Student: The target is a bacterial nitrile hydratase beta subunit domain-containing protein.

Target sequence: MASETARFKPGDRVSVRVGNPPTHYRTPMYVQGKTGRVDALWGAYPNPESLAYGGDGAPRQPLYRVEFAQKDLWGDYQGPESDKLLIDLYQNWLEPGE

Starting nanobody, numbered sequentially along the chain: QVQLVESGGGLVQAGGSLRLSCAASGATEYLIQMTWFRQAPGKEREFVAAVHLLSGDTTYLPSVKGRFTISRDNAKNTVYLQMSSLKPEDTAVYYCGGAFFGFLLISDDYDYWGQGTQVTVSS

Structure prediction before any mutation:
Amino acid sequence: MASETARFKPGDRVSVRVGNPPTHYRTPMYVQGKTGRVDALWGAYPNPESLAYGGDGAPRQPLYRVEFAQKDLWGDYQGPESDKLLIDLYQNWLEPGE
Amino acid sequence: QVQLVESGGGLVQAGGSLRLSCAASGATEYLIQMTWFRQAPGKEREFVAAVHLLSGDTTYLPSVKGRFTISRDNAKNTVYLQMSSLKPEDTAVYYCGGAFFGFLLISDDYDYWGQGTQVTVSS
């Protein structure tokens, strides 16, 4: 199965695309349009959006653990400014960040 | 697609223990995270514990940390929740959720759910 080459590495800043329309395996809305920092690269896995539409998951997408500041995700976040959220995101939802 | 079946619930006295199981079948090689949620009557589903299937990392609701342990058996495509030192406030239907994304803490992020297993802790 063909795989896309990883475009990002730990430490890189990435921005999450804003998706439309919804799919069964869409990127969670609370991270869309947000910028985070790559924490880890897990490898390449079948694309869940391809699988949801009856495809074979090709090309496989690099899967990253991305770190966000929680204050940047929630408009009324009351916790410490340093709180983080780590979430896995497939490369096809990521763009270079600033 | 993925099917999830929970088992192991029951009635237990406070201070007791139970082990819940969630057996996954179907396209299980695409799962990145399996998570336990619970729902008490009149309340929304609450995150309990998750295991990231690629890294093995686990996350727990603070009120159950130290009492509950999530684990997995990849050969059986099964995730377990070992519950100890149970309290009446742990009474709920426990649901297993599966996702193609990791470290998801909100139930709306999951497309695959089991039917649930009842846990009742008597005082």

Tutor: Every structure and change in binding discussed here is predicted rather than measured.

Student: In the binder's CDR3, F100 rests on target P48 and its backbone hydrogen-bonds to Y90, while the backbone of G102 bonds to target D88. Is F100->P/G102->L positive, negative or null for predicted affinity?

Tutor: Negative, most likely. No reliable pose emerges. Proline removes a backbone NH and leucine adds bulk, so either might disturb those bonds.

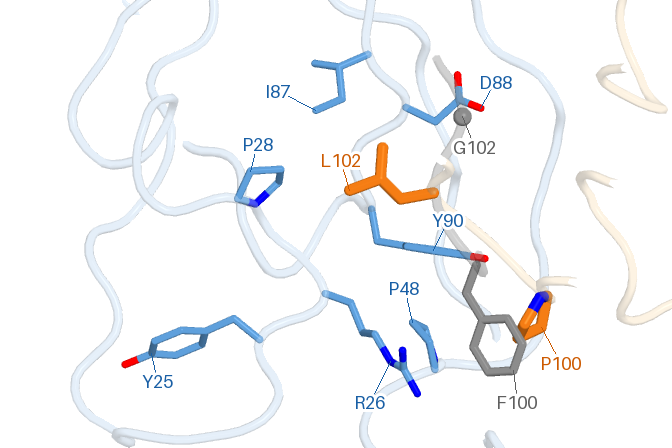
F100->P/G102->L near target P48, D88 and Y90, with old side chains gray, new ones orange and target residues blue. Throughout, dashed lines are the polar contacts of just the one model drawn; the description keeps to bonds found in a majority of the models.

Student: Binder D57, in CDR2, forms a salt bridge with target R65. Is D57->E likely to hurt?

Tutor: No, the predicted interaction stays about the same. Glutamate keeps the bridge, suggesting that either acid can reach. The parent sequence retains D57.

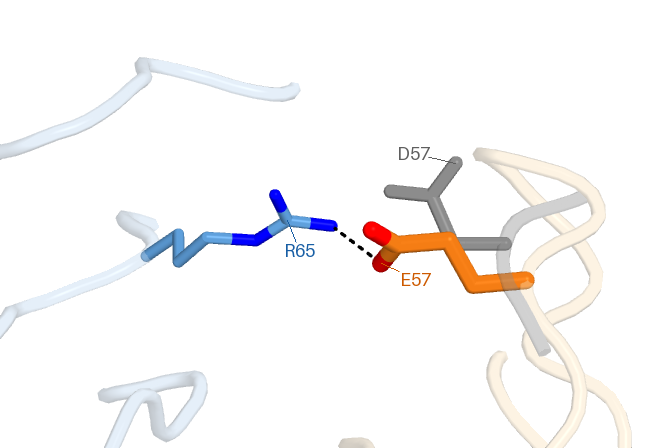
D57->E beside target R65.

Student: Binder I32, in CDR1, touches target L63, while D111 in CDR3 has no steady partner. Does I32->Q/D111->N bind more strongly or weakly than the parent sequence?

Tutor: More weakly, by prediction, with no dependable pose. A polar amide may suit the leucine poorly, though the lost charge at 111 could also matter.

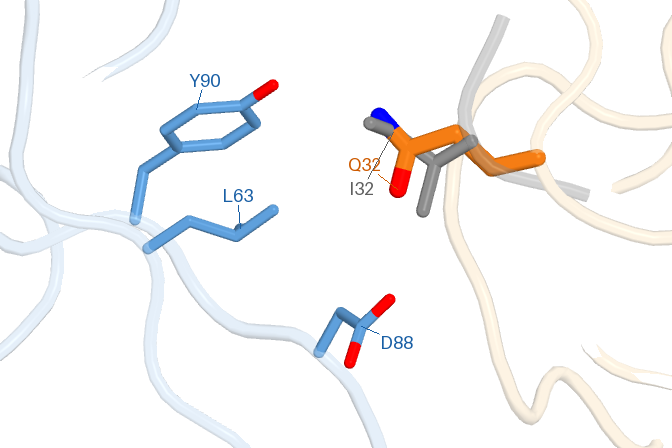
I32->Q near target L63, D88 and Y90.

Student: Rate I32->A alone, at that same contact with target L63.

Tutor: Negative for predicted affinity. Its placement is uncertain, but alanine is plausibly too short to maintain the contact.

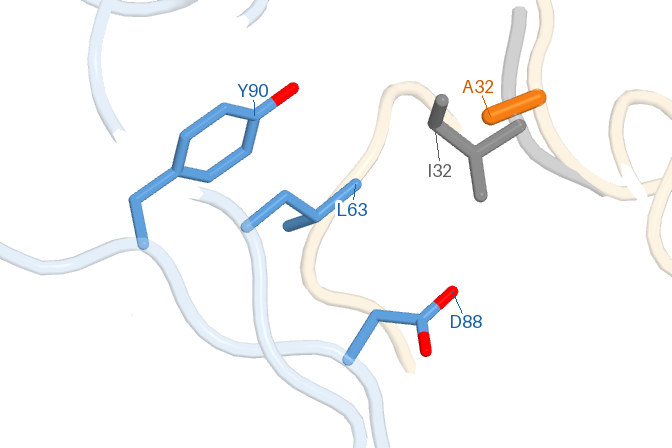
I32->A near target L63, D88 and Y90.

Student: Binder L54, in CDR2, lies against target W42 and Y45, and Y112 in CDR3 has no consistent contact. Would L54->H/Y112->I hurt?

Tutor: Yes, it is expected to, and no trustworthy complex appears. Histidine may be too polar or the wrong shape for that aromatic patch, but neither swap is isolated.

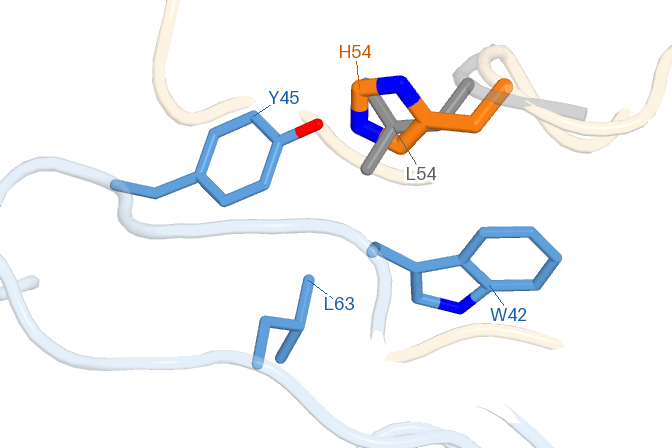
L54->H near target W42, Y45 and L63.

Student: Back at the binder's contact with target L63, is the I32->F variant stronger or weaker?

Tutor: Weaker in the prediction, without a settled pose. Since both smaller and larger nonpolar side chains lose ground, isoleucine's size and shape seem to matter.

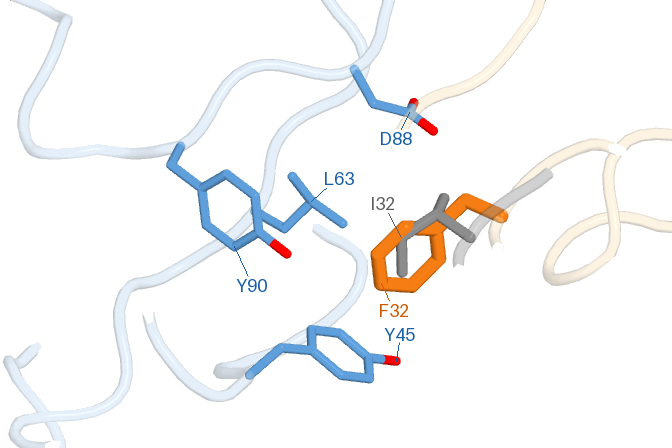
I32->F near target Y45, L63 and Y90.

Student: Binder I106, in CDR3, only grazes target Y30. How does I106->F rate?

Tutor: Null for predicted affinity. The ring reaches target Y30 and W74, yet the added contact brings no clear gain, so I106 stays.

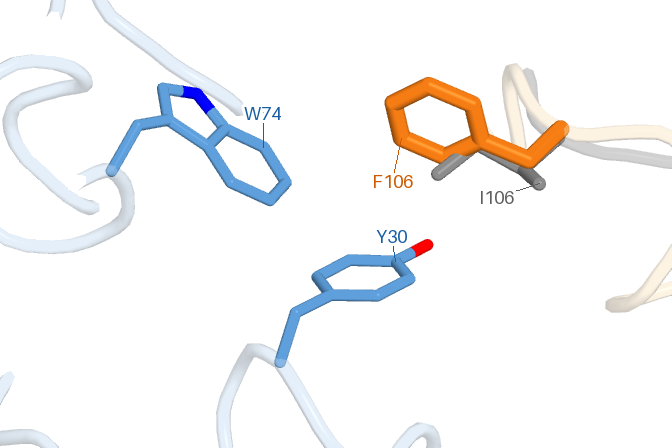
I106->F beside target Y30 and W74.

Student: Binder L104, also in CDR3, sits against target I87. Is L104->I likely to harm the interaction?

Tutor: Yes, predicted binding falls, and the pose becomes unreliable. The two residues are the same size, so branching closer to the backbone may spoil the fit.

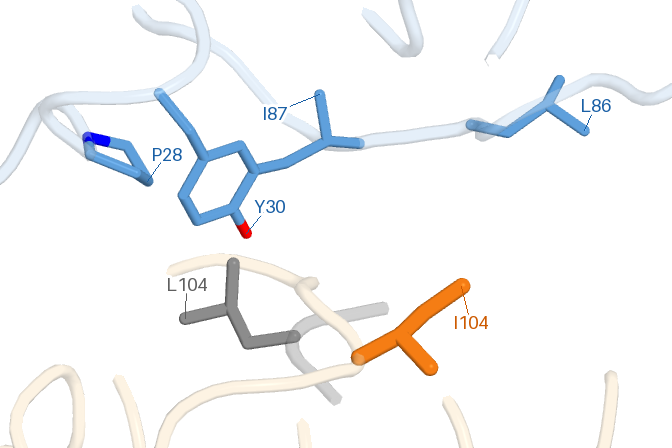
L104->I near target P28, Y30, L86 and I87.

Student: In CDR3, F101 contacts target Y25, R26, T27, P28 and Y90, while binder I106 brushes target Y30. Is F101->H/I106->R stronger or weaker than the parent sequence?

Tutor: Stronger, as modelled, and it becomes the parent sequence. H101 keeps target R26 and Y90, and R106 lies against target Y30. Binder H52 stops packing against target D88 but keeps its hydrogen bond. Arginine can pair well with an aromatic ring, and histidine may suit partly polar surroundings, but neither swap can take the credit alone.

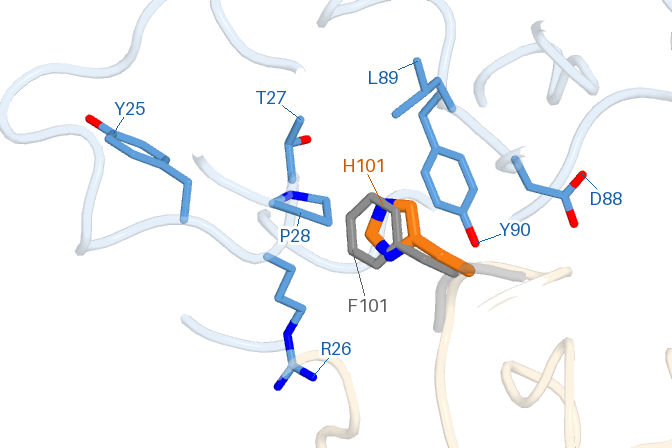
F101->H near target Y25, R26, P28 and Y90.

Student: The binder's own Y30, in CDR1, touches target P46 and L51. H52, in CDR2, touches target W42 and hydrogen-bonds to D88. Rate Y30->E/H52->M.

Tutor: Strongly negative for predicted affinity, with no credible pose. Glutamate would bring charge to a nonpolar patch, and methionine cannot replace histidine's hydrogen bond. Either could be responsible.

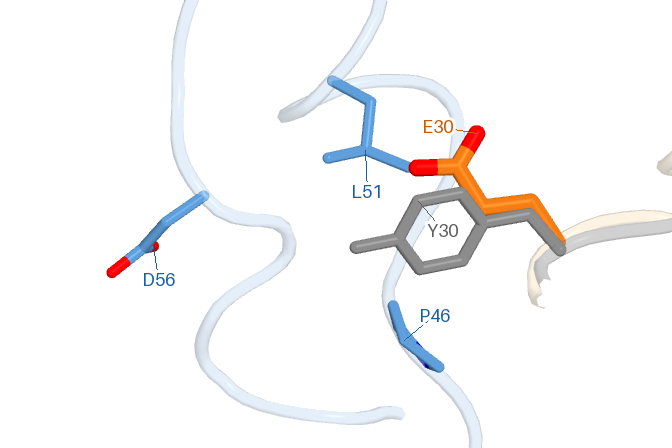
Y30->E, overlaid on the parent sequence's pose, near target P46, L51 and D56.

Student: Would D57->R, at the binder's salt bridge with target R65, hurt?

Tutor: Yes, it is predicted to. The geometry is unresolved, but replacing attraction with repulsion would explain why glutamate is tolerated here and arginine is not.

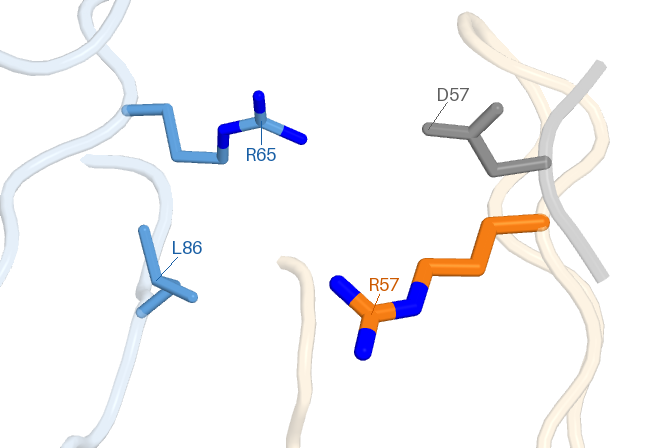
D57->R near target R65 and L86.

Student: Binder L54 meets target W42 and Y45. Is the L54->M variant stronger or weaker?

Tutor: Much weaker, by prediction, and it cannot be placed reliably. Methionine is still nonpolar, so its length or flexibility may be the problem.

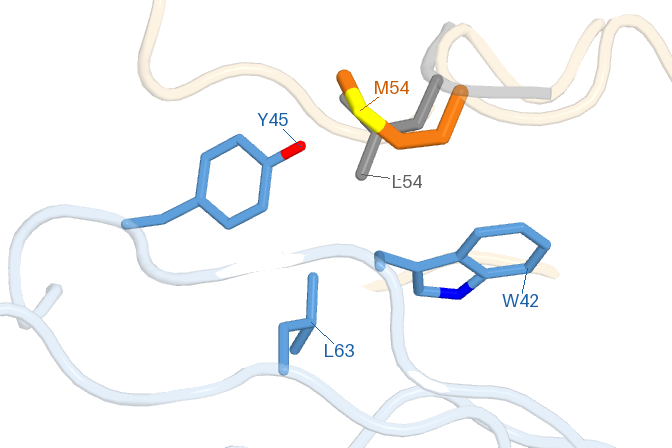
L54->M near target W42, Y45 and L63.

Student: Rate L54->P, against those same two target rings.

Tutor: Strongly positive for predicted affinity, and it joins the parent sequence. P54 keeps both contacts. Binder I32 gains target Y45 and binder F100 gains target Y25, while target R26 loses its contact with binder H101 and a salt bridge that binder D111 makes in the preceding design. Compact, rigid proline may steady CDR2 against the aromatic rings and let the neighbouring loops settle differently.

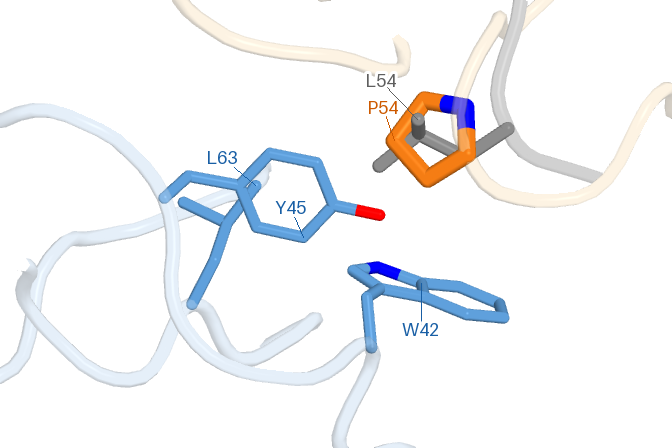
L54->P near target W42, Y45 and L63.

Student: Binder P54 now rests on target W42 and Y45, and F103 in CDR3 on target W42, R65 and D88. Is P54->Q/F103->L likely to hurt?

Tutor: Yes, the predicted loss is large, and no convincing pose remains. Both swaps remove a ring beside target W42, perhaps costing rigidity and flat packing surface, though their shares are unknown.

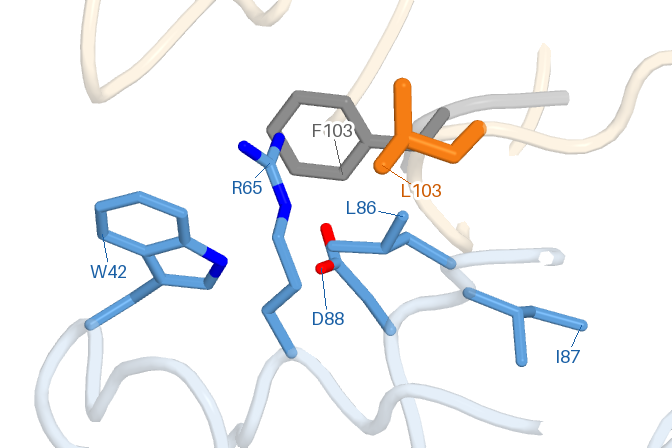
F103->L near target W42, R65 and D88.

Student: Binder G102 hydrogen-bonds to target D88, backbone to backbone, next to F103's contacts with target W42, R65 and D88. Is G102->R/F103->R stronger or weaker?

Tutor: Far weaker, as computed, with no dependable placement. Although target D88 is acidic, a long side chain at 102 may crowd the backbone pairing, and arginine at 103 may repel target R65.

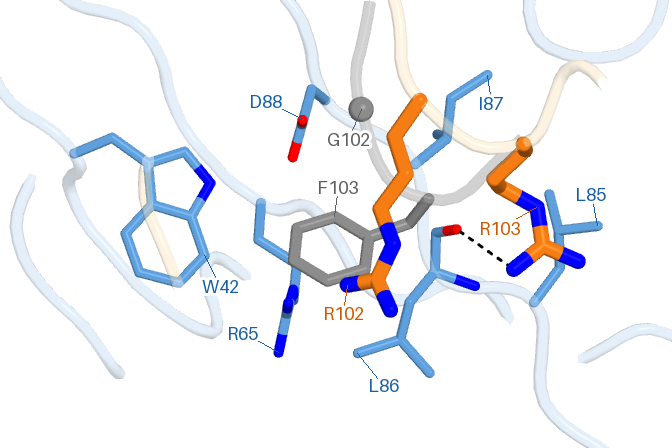
G102->R/F103->R near target W42, R65, I87 and D88.

Student: Binder S55, in CDR2, touches target W42, and binder Y112 now both leans on and hydrogen-bonds to target Y25. Rate S55->R/Y112->N.

Tutor: Strongly negative for predicted affinity. R55 still touches target W42 but sits near the positive R65, and N112 merely skims target H24. Binder P54 loses target W42, while binder Y30 gains a hydrogen bond to the backbone of target D56. Repulsion and lost aromatic packing probably outweigh that bond, though the swaps cannot be separated.

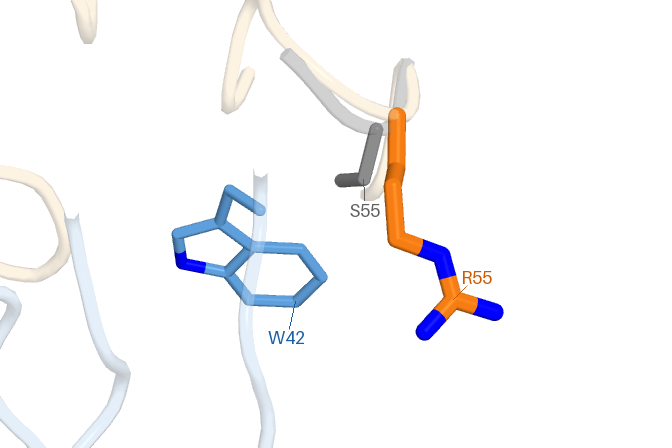
S55->R beside target W42.

Student: Which design comes out best overall?

Tutor: The one carrying L54->P/F101->H/I106->R, which is predicted to bind far better than the start and has a confidently modelled interface.

Final sequence: QVQLVESGGGLVQAGGSLRLSCAASGATEYLIQMTWFRQAPGKEREFVAAVHLPSGDTTYLPSVKGRFTISRDNAKNTVYLQMSSLKPEDTAVYYCGGAFHGFLLRSDDYDYWGQGTQVTVSS

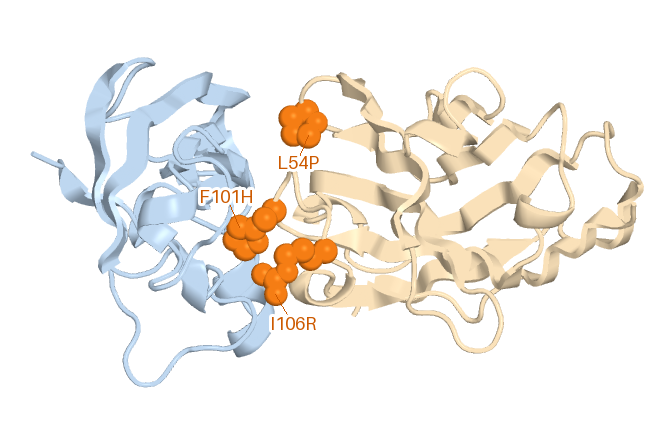
The whole final complex, with the target pale blue, the binder pale orange and the side chains changed by L54->P/F101->H/I106->R as orange spheres.

Student: What does this target want from a binder?

Tutor: The predictions favor closely fitted packing around a few hydrogen bonds. In CDR1, that means an aromatic Y30 against target P46, P48 and L51, and isoleucine at 32 against target Y45 and L63. In CDR2, they favor proline at 54 against target W42 and Y45, the clearest single gain, alongside a small S55 and an H52 that bonds to target D88. An acid at 57 is preferred to arginine, although its salt bridge is absent from the final model.

In CDR3, the favored design uses the backbones of F100 and G102 to bond to target Y90 and D88, an aromatic F103 against target W42 and R65, and leucine at 104 against target I87. H101 and R106 are supported as a pair, with H101 finally meeting target P28, L89 and Y90. Binder R106 and D109 engage target Y30, and binder Y112 engages target Y25.

The predictions argue against positive charge near target R65, resizing binder I32 and, on evidence from paired swaps, bulk at binder G102. Even conservative swaps such as L104->I and L54->M lower predicted binding, so these nonpolar contacts appear to need a particular shape as well.